Interface mutations in an antibody Fv against a secreted Paracoccaceae protein

The target was a secreted protein from Paracoccaceae, and the binder was an antibody Fv with a heavy chain (HC) and a light chain (LC).

Target sequence: MWKAPIAAALAALLFSPAHAADWISEDGFVVHQTGPASFEVPWRGRSAVRDFWCAAGSYVRYELNLPGTTRVYRTSAVPRRSGQAMRFSLSPANAQPTGLAVIGSPKGLRAAHAVTFCDR

Starting Fv, HC then LC: VH: EVKLQESGGGLVQPGGSLKLSCATSGFDFSDYGMYWVRQTPEKRLEWVAYITRDGNYQYYPDTVKGRFTISRDNAKNTLYLQMSRLKSEDTAMYYCARRGEYFTMAYWGQGTTVTVSS VL: DIVLTQSPSSLSASLGDTITITCHASQNIDDFLSWYQQKPGNIPKLLIYKASTLQTGVPSRFSGSGSGTGFTLTISSLQPEDIATYYCQQGFDRPWTFGGGTKLEIK

The predicted pose of the binder on its target:
Amino acid sequence: MWKAPIAAALAALLFSPAHAADWISEDGFVVHQTGPASFEVPWRGRSAVRDFWCAAGSYVRYELNLPGTTRVYRTSAVPRRSGQAMRFSLSPANAQPTGLAVIGSPKGLRAAHAVTFCDR
Amino acid sequence: EVKLQESGGGLVQPGGSLKLSCATSGFDFSDYGMYWVRQTPEKRLEWVAYITRDGNYQYYPDTVKGRFTISRDNAKNTLYLQMSRLKSEDTAMYYCARRGEYFTMAYWGQGTTVTVSS
Amino acid sequence: DIVLTQSPSSLSASLGDTITITCHASQNIDDFLSWYQQKPGNIPKLLIYKASTLQTGVPSRFSGSGSGTGFTLTISSLQPEDIATYYCQQGFDRPWTFGGGTKLEIK
């Protein structure tokens, strides 16, 4: 079985024949790949904005195995409408505010920081 | 009270194998990523292995990759380290540790000594 | 790999002194720096995480500062029980790495 991880995101954009496949985070969030450098996290009830970032960060750091310096951008609008997924990209194009209450209101987070939203 | 207790250390010849265990209590084991960390005779601390809370992802530094395997049994609240093809430089006190915020080693076990000597 | 360089490697001080220990990271690790204390014969204990946040139960005479590549642990009003080796650790990226340690002795 061939998995086409996004480990070489730029190269994957040029040559990836991979089908989008659901990934399930260790917290049970689904991550759905929507393109070579994009993915979304469906809403599953009782989900805060930080939970979506935890899932996104986990996907990037564990499944994609990308460095902690990798920036992850939210591409879906703030605020999230009820029941809607949160969308993400490794590209800054169409980046939205994170929706987190963080100083500076940055667009995007380093993956190292995104995973810290999984901290208990 | 968070408790971590390693076992399974001992004296082994180069090329040998050992399996370490870390019994845990006082917290929900399945909620936390876990580490193995070792302290050499020179007192240097070295990260050895990490496993995600669900056990699906394992990570190692190059010094042990391919020789060591971290695993967990969440039903038994136990962490394991299978060590193979042991070398003299693997001689150390081996600790298990619970991941804390910002990928810290927030709680440490008592340690178990592994001595690799010809 | 992110190399952490601690200085000094050893330090002698008197009771009541304020001392500082530094940790330099070979690349920017934001605030992903933690400090550990290991008393003689004991296991390591987390003191500070996120560069400056004290772990529960740690005396307020311990403090941490820094971000990016330069970090400092400060111990004020040095007590006899502070005799230990102190280690920094980065949690930013794999492989997770430690500094070489700073051994604190009392004159």

Residues are numbered sequentially along each chain as shown, not by an antibody numbering scheme. Every interface below was generated by a model, and every effect on binding was predicted by scoring such models; nothing was measured.

The site on the target combined two helical stretches, one with R61 and Y62 and one running from A112 to T116, with loops carrying E26, D27, G68, T69, R110, D119 and R120. It was therefore a charged surface with small hydrophobic patches. In the starting model, HC CDR-H2 covered E26, D27, Y62 and E63. In CDR-H3, R99 paired with D119, while Y102 and F103 packed on T116 and V115. On the LC, D30 and D93 formed salt bridges with R110 and R61, F32 and F92 packed around A112, and R94 bonded to N65 and the backbone of R61. Each design below was compared with the template, meaning the best design so far, which at first was the starting Fv.

1. With HC R99N/LC R94K applied to the binder, binding was predicted to go down sharply, so the template was unchanged. HC R99, in CDR-H3, had formed a salt bridge with target D119 and a hydrogen bond to Y62. LC R94, in CDR-L3, had bonded to N65 and to the backbone of R61, although its positive charge also sat close to that of R61. The modelled complex no longer settled into a reliable pose, so neither new side chain could be assigned contacts. Asparagine is uncharged and could not have replaced the salt bridge to D119, which may have contributed, but the two mutations were not separated.

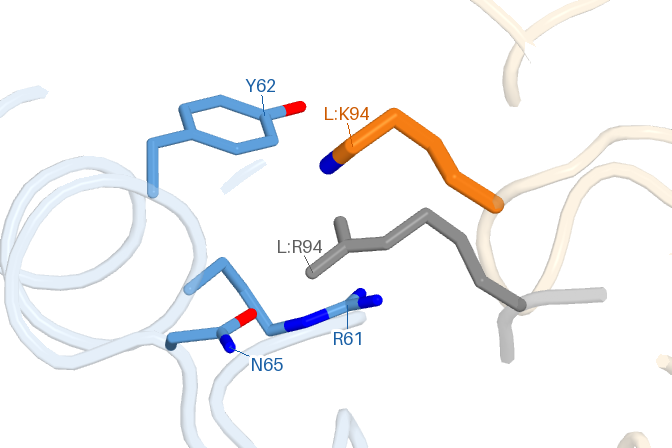
LC R94K, with target residues R61, Y62 and N65; the old side chain is gray, the new one orange and the target blue. Dashes in these pictures mark polar contacts in a single prediction; the discussion ignores those that don't recur across predictions.

2. As long as LC F32L was included in this template, the binder was predicted to underperform it by a wide margin, and the mutation was dropped. F32, in CDR-L1, had packed on target A112, H113 and T116. L32 still reached H113 and T116 but lost A112. The pose also shifted: HC T52 came away from Y62, HC D54 from E26 and HC Y57 from W23, while HC R99 gained a hydrogen bond to the backbone of C118. Leucine is smaller than phenylalanine and has no aromatic ring, so it probably filled this spot less fully.

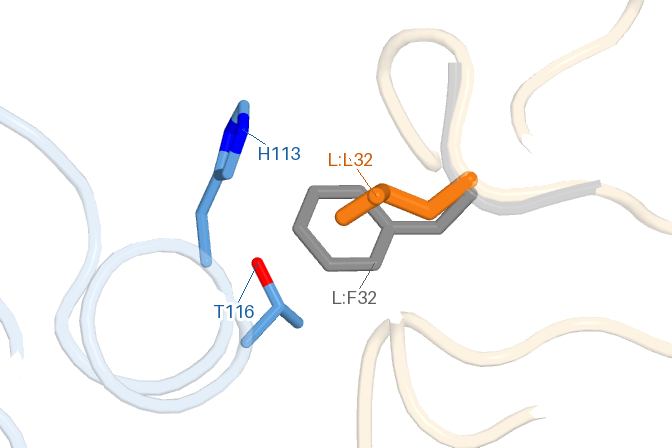
LC F32L beside target residues H113 and T116, with the old binder laid onto the new pose.

3. What LC D93A did to binding, relative to the template, was predicted to be a large reduction, and the template stood. D93, in CDR-L3, had made a salt bridge with target R61, packed on P67 and bonded to the backbone of G68. With alanine there, the model gave no dependable pose. Alanine has neither charge nor polar side-chain atoms, so it could not have replaced the salt bridge or the hydrogen bond; that loss is the likely reason.

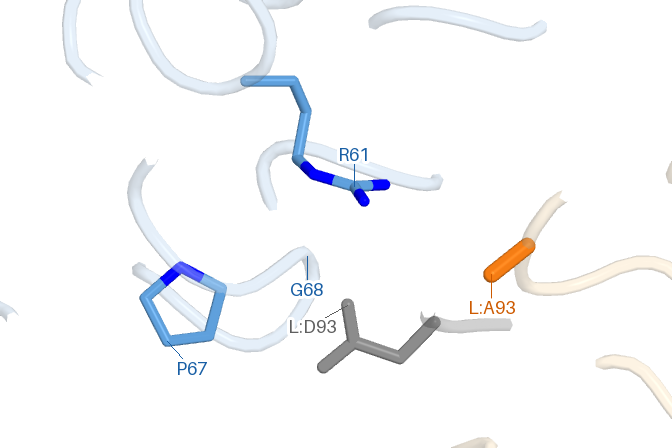
LC D93A, with target residues R61, P67 and G68.

4. With HC Y57D/HC R99K/LC D30E/LC F92L applied together, binding was predicted to go down sharply, and none of the four was kept. In CDR-H2, Y57 had packed on target W23, Y62 and E63 and hydrogen-bonded to W23 and E63; D57 made only slight contact with Y62. K99 kept the salt bridge to D119 but lost the bond to Y62. E30 kept its salt bridge to R110 but lost the hydrogen bond to H113. L92 packed on T69 alone, where F92 had also covered G68 and A112. Two aromatic side chains had given way to smaller ones, which may explain some of the lost packing, but the separate effects are unknown.

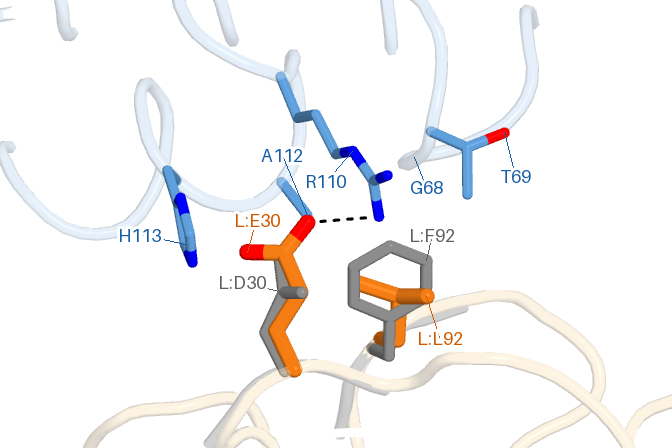
LC F92L and LC D30E, with target residues G68, T69, R110, A112 and H113.

5. As long as HC Y57P/LC D31N was included, the binder was predicted to underperform the template by a wide margin, and the template stayed as it was. Y57 was again the residue contacting W23, Y62 and E63 of the target, whereas LC D31, in CDR-L1, had made only marginal contact with H113. The model did not produce a trustworthy pose for the pair. Proline has no aromatic ring or hydroxyl with which to replace the tyrosine's contacts, so position 57 is the more likely source of the loss, though this design could not prove it.

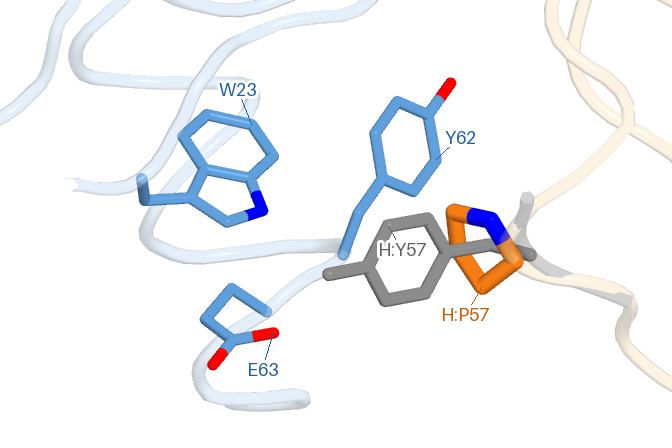
HC Y57P, with target residues W23, Y62 and E63; the variant is laid onto the earlier design's pose.

6. What HC D54G did to binding, relative to the template, was predicted to be an improvement, and G54 was carried forward. D54, in CDR-H2, had packed on target E26 with its negative charge close to the glutamate's own. G54 instead made a hydrogen bond to E26 through its backbone. Neighbouring G55 and N56 gained backbone hydrogen bonds to E26 as well, and the T52 side chain also bonded to it. Removing the clash of like charges probably let the loop engage E26 more favourably. As a single mutation, this result belongs to D54G alone.

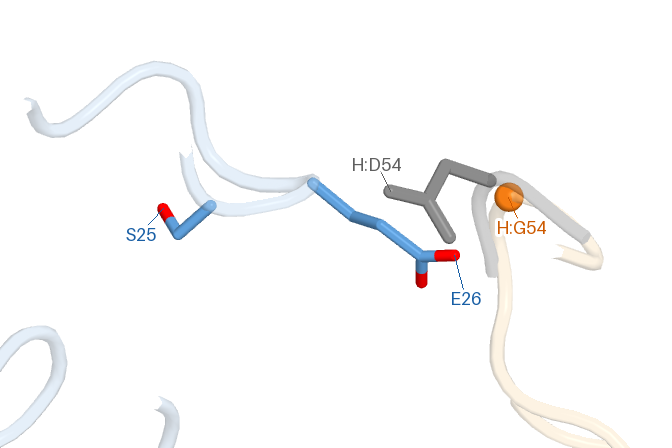
HC D54G, with target residues S25 and E26.

7. With HC R53K/LC F32L applied to the binder, binding was predicted to go up, and both mutations joined the template. K53, in CDR-H2, kept the backbone hydrogen bond to target E26 and the salt bridge with D27, and packed on D27 as well as E26. L32 packed on H113 and T116 without A112, just as it had in design 2. Elsewhere, HC Y32 and HC G33 gained contacts with R120, while HC Y57 lost E63 and HC Y59 lost its bond to the backbone of Y62. Lysine keeps arginine's positive charge, which suits the acidic E26 and D27. Why L32 was tolerated here after faring so badly alone is not explained by its contacts; both the template and the accompanying mutation differed.

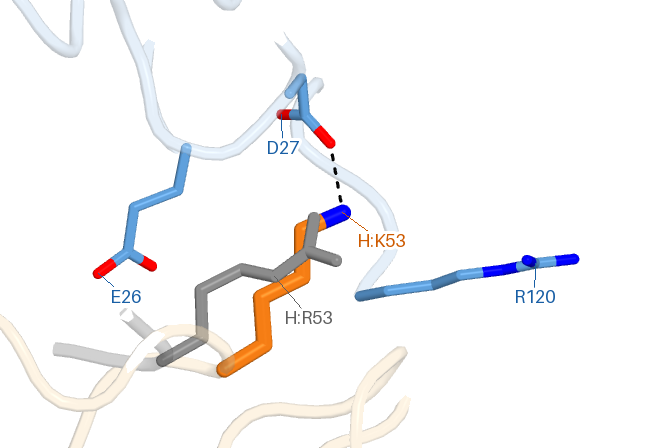
HC R53K, with target residues E26, D27 and R120.

8. As long as HC D31E/HC T52R/HC T104D/LC N28V was included, the binder was predicted to outbind the template, and all four mutations were carried forward. T52 had bonded to target E26 and packed on Y62; R52 formed salt bridges with E26, D27 and D119. HC E31 lost the salt bridge that D31 had made with R120, and HC position 104 had no steady contact before or after. LC V28 packed on R110, replacing a backbone hydrogen bond from N28. The pose shifted, moving K53 from E26 to D119 and the backbone of R120, and giving HC Y50 a hydrogen bond to D119. A positive side chain among three acids offers a plausible reason for the gain, but no design tested T52R alone.

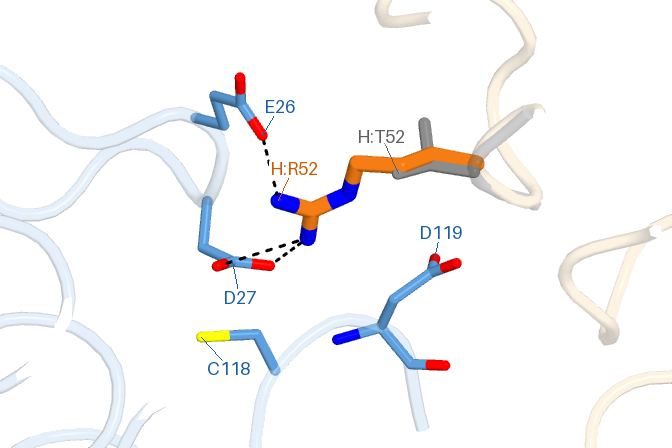
HC T52R, with target residues E26, D27, C118 and D119; the old binder is laid onto the new pose.

9. What HC R99F/LC F92K did to binding, relative to the template, was predicted to be a large reduction, and neither mutation was kept. In this template, R99 bonded to the backbones of target T116, C118 and D119, though its charge lay near that of R120. F92 packed on G68, T69, R110, A112 and H113. No convincing pose emerged once both were changed. Lysine at LC position 92 would have placed a positive charge near R110, a likely drawback, but the share of each mutation remains unknown.

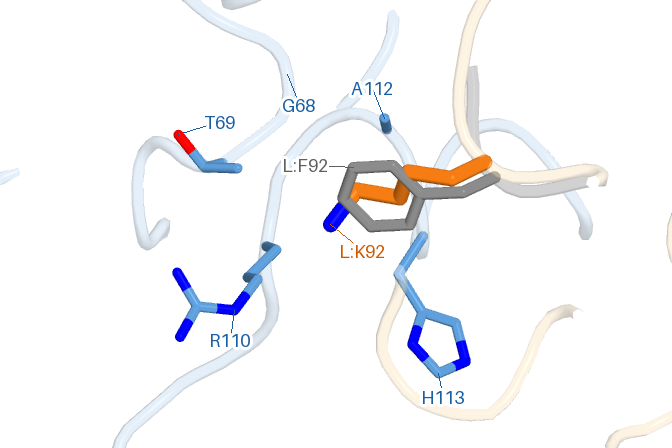
LC F92K, with target residues G68, T69, R110, A112 and H113; the variant is laid onto the earlier design's pose.

10. With LC D30E applied to the binder, binding was predicted to go down sharply, and D30 was retained. D30 had formed a salt bridge with target R110 while also bonding to and packing on H113. E30 kept the salt bridge and packed on R110, but lost H113 altogether. LC V28 also lost its packing on R110, and HC R99 its bond to the backbone of D119. Glutamate carries the same charge on a longer side chain, so charge alone was apparently not enough here; the shorter acid seemed to serve both neighbours better.

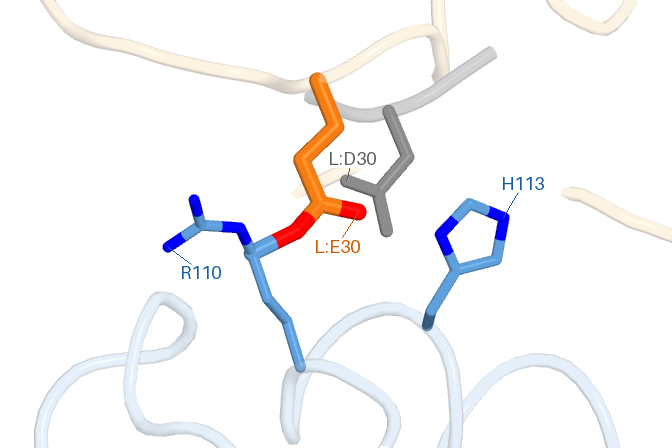
LC D30E, with target residues R110 and H113.

11. As long as HC Y50F/HC Y57R/HC F103H/LC L32Y was included, the binder was predicted to underperform the template by a wide margin, and all four were discarded. Y50 had hydrogen-bonded to target D119, Y57 had packed on E26, F103 on V115 and T116, and L32 on H113. The model offered no pose firm enough to show what the replacements did. Phenylalanine lacks the hydroxyl of tyrosine, so the Y50 bond to D119 could not have survived in kind. That is one possible contribution among four, and none was isolated.

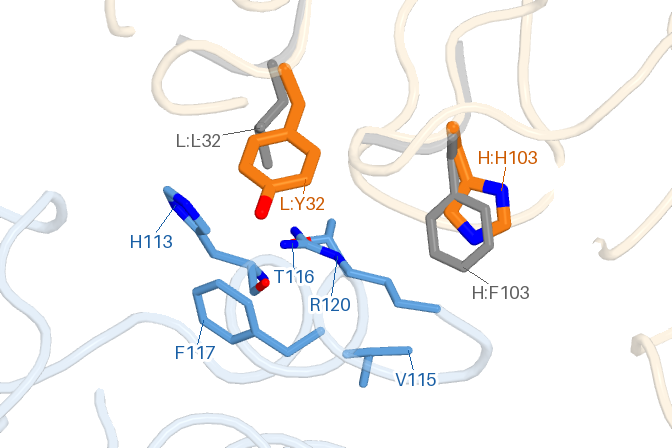
HC F103H and LC L32Y, with target residues H113, V115, T116, F117 and R120; the variant is laid onto the earlier design's pose.

12. What LC D31Q/LC F92Y did to binding, relative to the template, was predicted to be a large reduction, so the template did not change. Y92 kept all of F92's packing, on target G68, T69, R110, A112 and H113, and added a hydrogen bond to the backbone of G68. Q31 made the same marginal contact with H113 as D31 had. On contacts alone this design looked at least equal to the template, so they do not explain the loss, nor do they show which mutation was responsible.

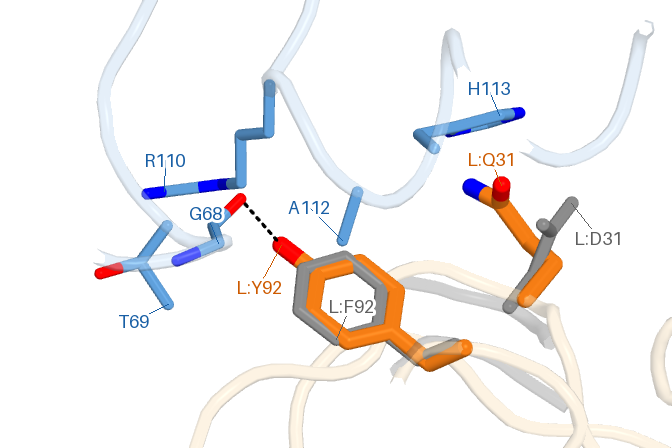
LC F92Y and LC D31Q, with target residues G68, T69, R110, A112 and H113.

13. With HC K53Q applied to the binder, binding was predicted to go down, and K53 stayed. K53 had bonded to target D119 through its backbone and to the backbone of R120 through its side chain. Q53 kept only faint contact with C118, D119 and R120. HC R99 shifted its bonding from the backbone of C118 towards that of R120, and HC Y59 lost its packing on E26. Glutamine is polar but uncharged, so it probably suited the acidic surroundings less well than lysine.

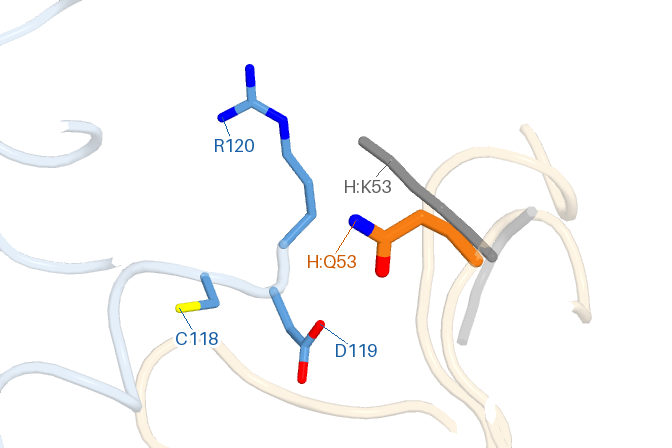
HC K53Q, with target residues C118, D119 and R120.

14. As long as LC L32T was included, the binder was predicted to underperform the template by a wide margin, and L32 was kept. L32 had packed on target H113, whereas T32 made no lasting contact with the target. HC K53 lost its bonds to D119 and the backbone of R120, while HC Y102 gained a hydrogen bond to H113. Threonine is smaller and more polar than leucine, which probably left the hydrophobic contact unfilled.

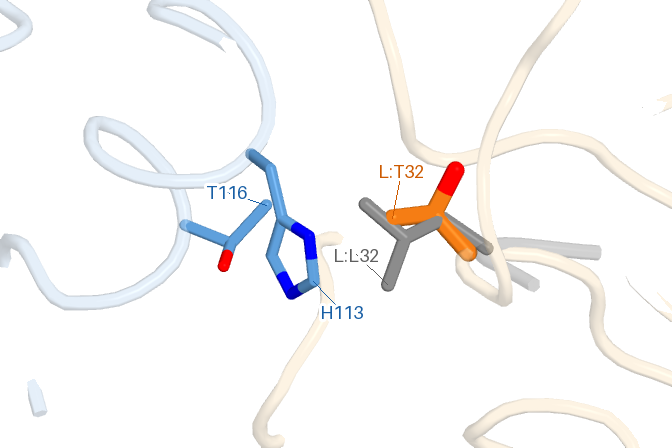
LC L32T, with target residues H113 and T116.

15. What LC F92W did to binding, relative to the template, was predicted to be a large reduction, and F92 remained. W92 still packed on target G68, T69 and A112 and gained a backbone hydrogen bond to R61, but lost R110 and H113. On the HC, K53 lost its bond to the backbone of R120, and R99 its bond to the backbone of D119. Tryptophan is bulkier than phenylalanine, so it may have fitted this patch less well.

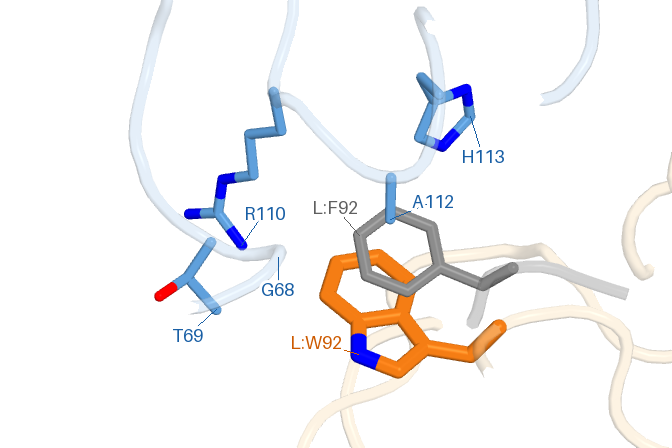
LC F92W, with target residues G68, T69, R110, A112 and H113.

The best design overall was the template set by design 8. Relative to the starting Fv it carried HC D31E/T52R/R53K/D54G/T104D and LC N28V/F32L, and its predicted binding was far better.

Final Fv, HC then LC: VH: EVKLQESGGGLVQPGGSLKLSCATSGFDFSEYGMYWVRQTPEKRLEWVAYIRKGGNYQYYPDTVKGRFTISRDNAKNTLYLQMSRLKSEDTAMYYCARRGEYFDMAYWGQGTTVTVSS VL: DIVLTQSPSSLSASLGDTITITCHASQVIDDLLSWYQQKPGNIPKLLIYKASTLQTGVPSRFSGSGSGTGFTLTISSLQPEDIATYYCQQGFDRPWTFGGGTKLEIK

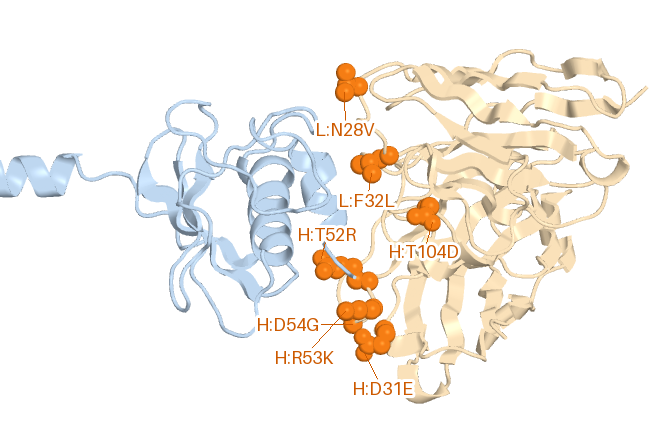
The whole final complex, with the target in pale blue, the binder in pale orange and the side chains that differ from the start as orange spheres.

What this target wants from a binder, as far as the predictions go, is charge matched to charge around a few well-filled hydrophobic contacts.

Against the target's acidic E26, D27 and D119, the predictions favored positive side chains in CDR-H2. Lysine at HC position 53 outperformed glutamine in a direct test. Arginine at position 52 fitted the same logic, though it arrived with three other mutations. Glycine at position 54 was favored over an aspartate facing E26.

Against the basic R61 and R110, the predictions favored aspartates on the LC. D93 could not be replaced by alanine, and D30 could not be replaced by the longer glutamate, without a large predicted loss.

At LC position 92, phenylalanine was favored throughout. Tryptophan failed alone, and leucine, lysine and tyrosine failed in combinations. LC position 32 wanted a hydrophobic side chain, but its preference depended on context: leucine did poorly in the starting Fv, yet was part of a better design later, where threonine was a poor substitute.

HC R99, Y57, Y50 and F103 are best left alone for now. Every design that changed them was predicted to be much worse, but always with other mutations present, so their individual importance remains unproven.

The main things to avoid are acids beside E26, the loss of the aspartates facing R61 and R110, and changes to the size of F92. A final caution comes from design 12: keeping the visible contacts did not guarantee that predicted binding would hold.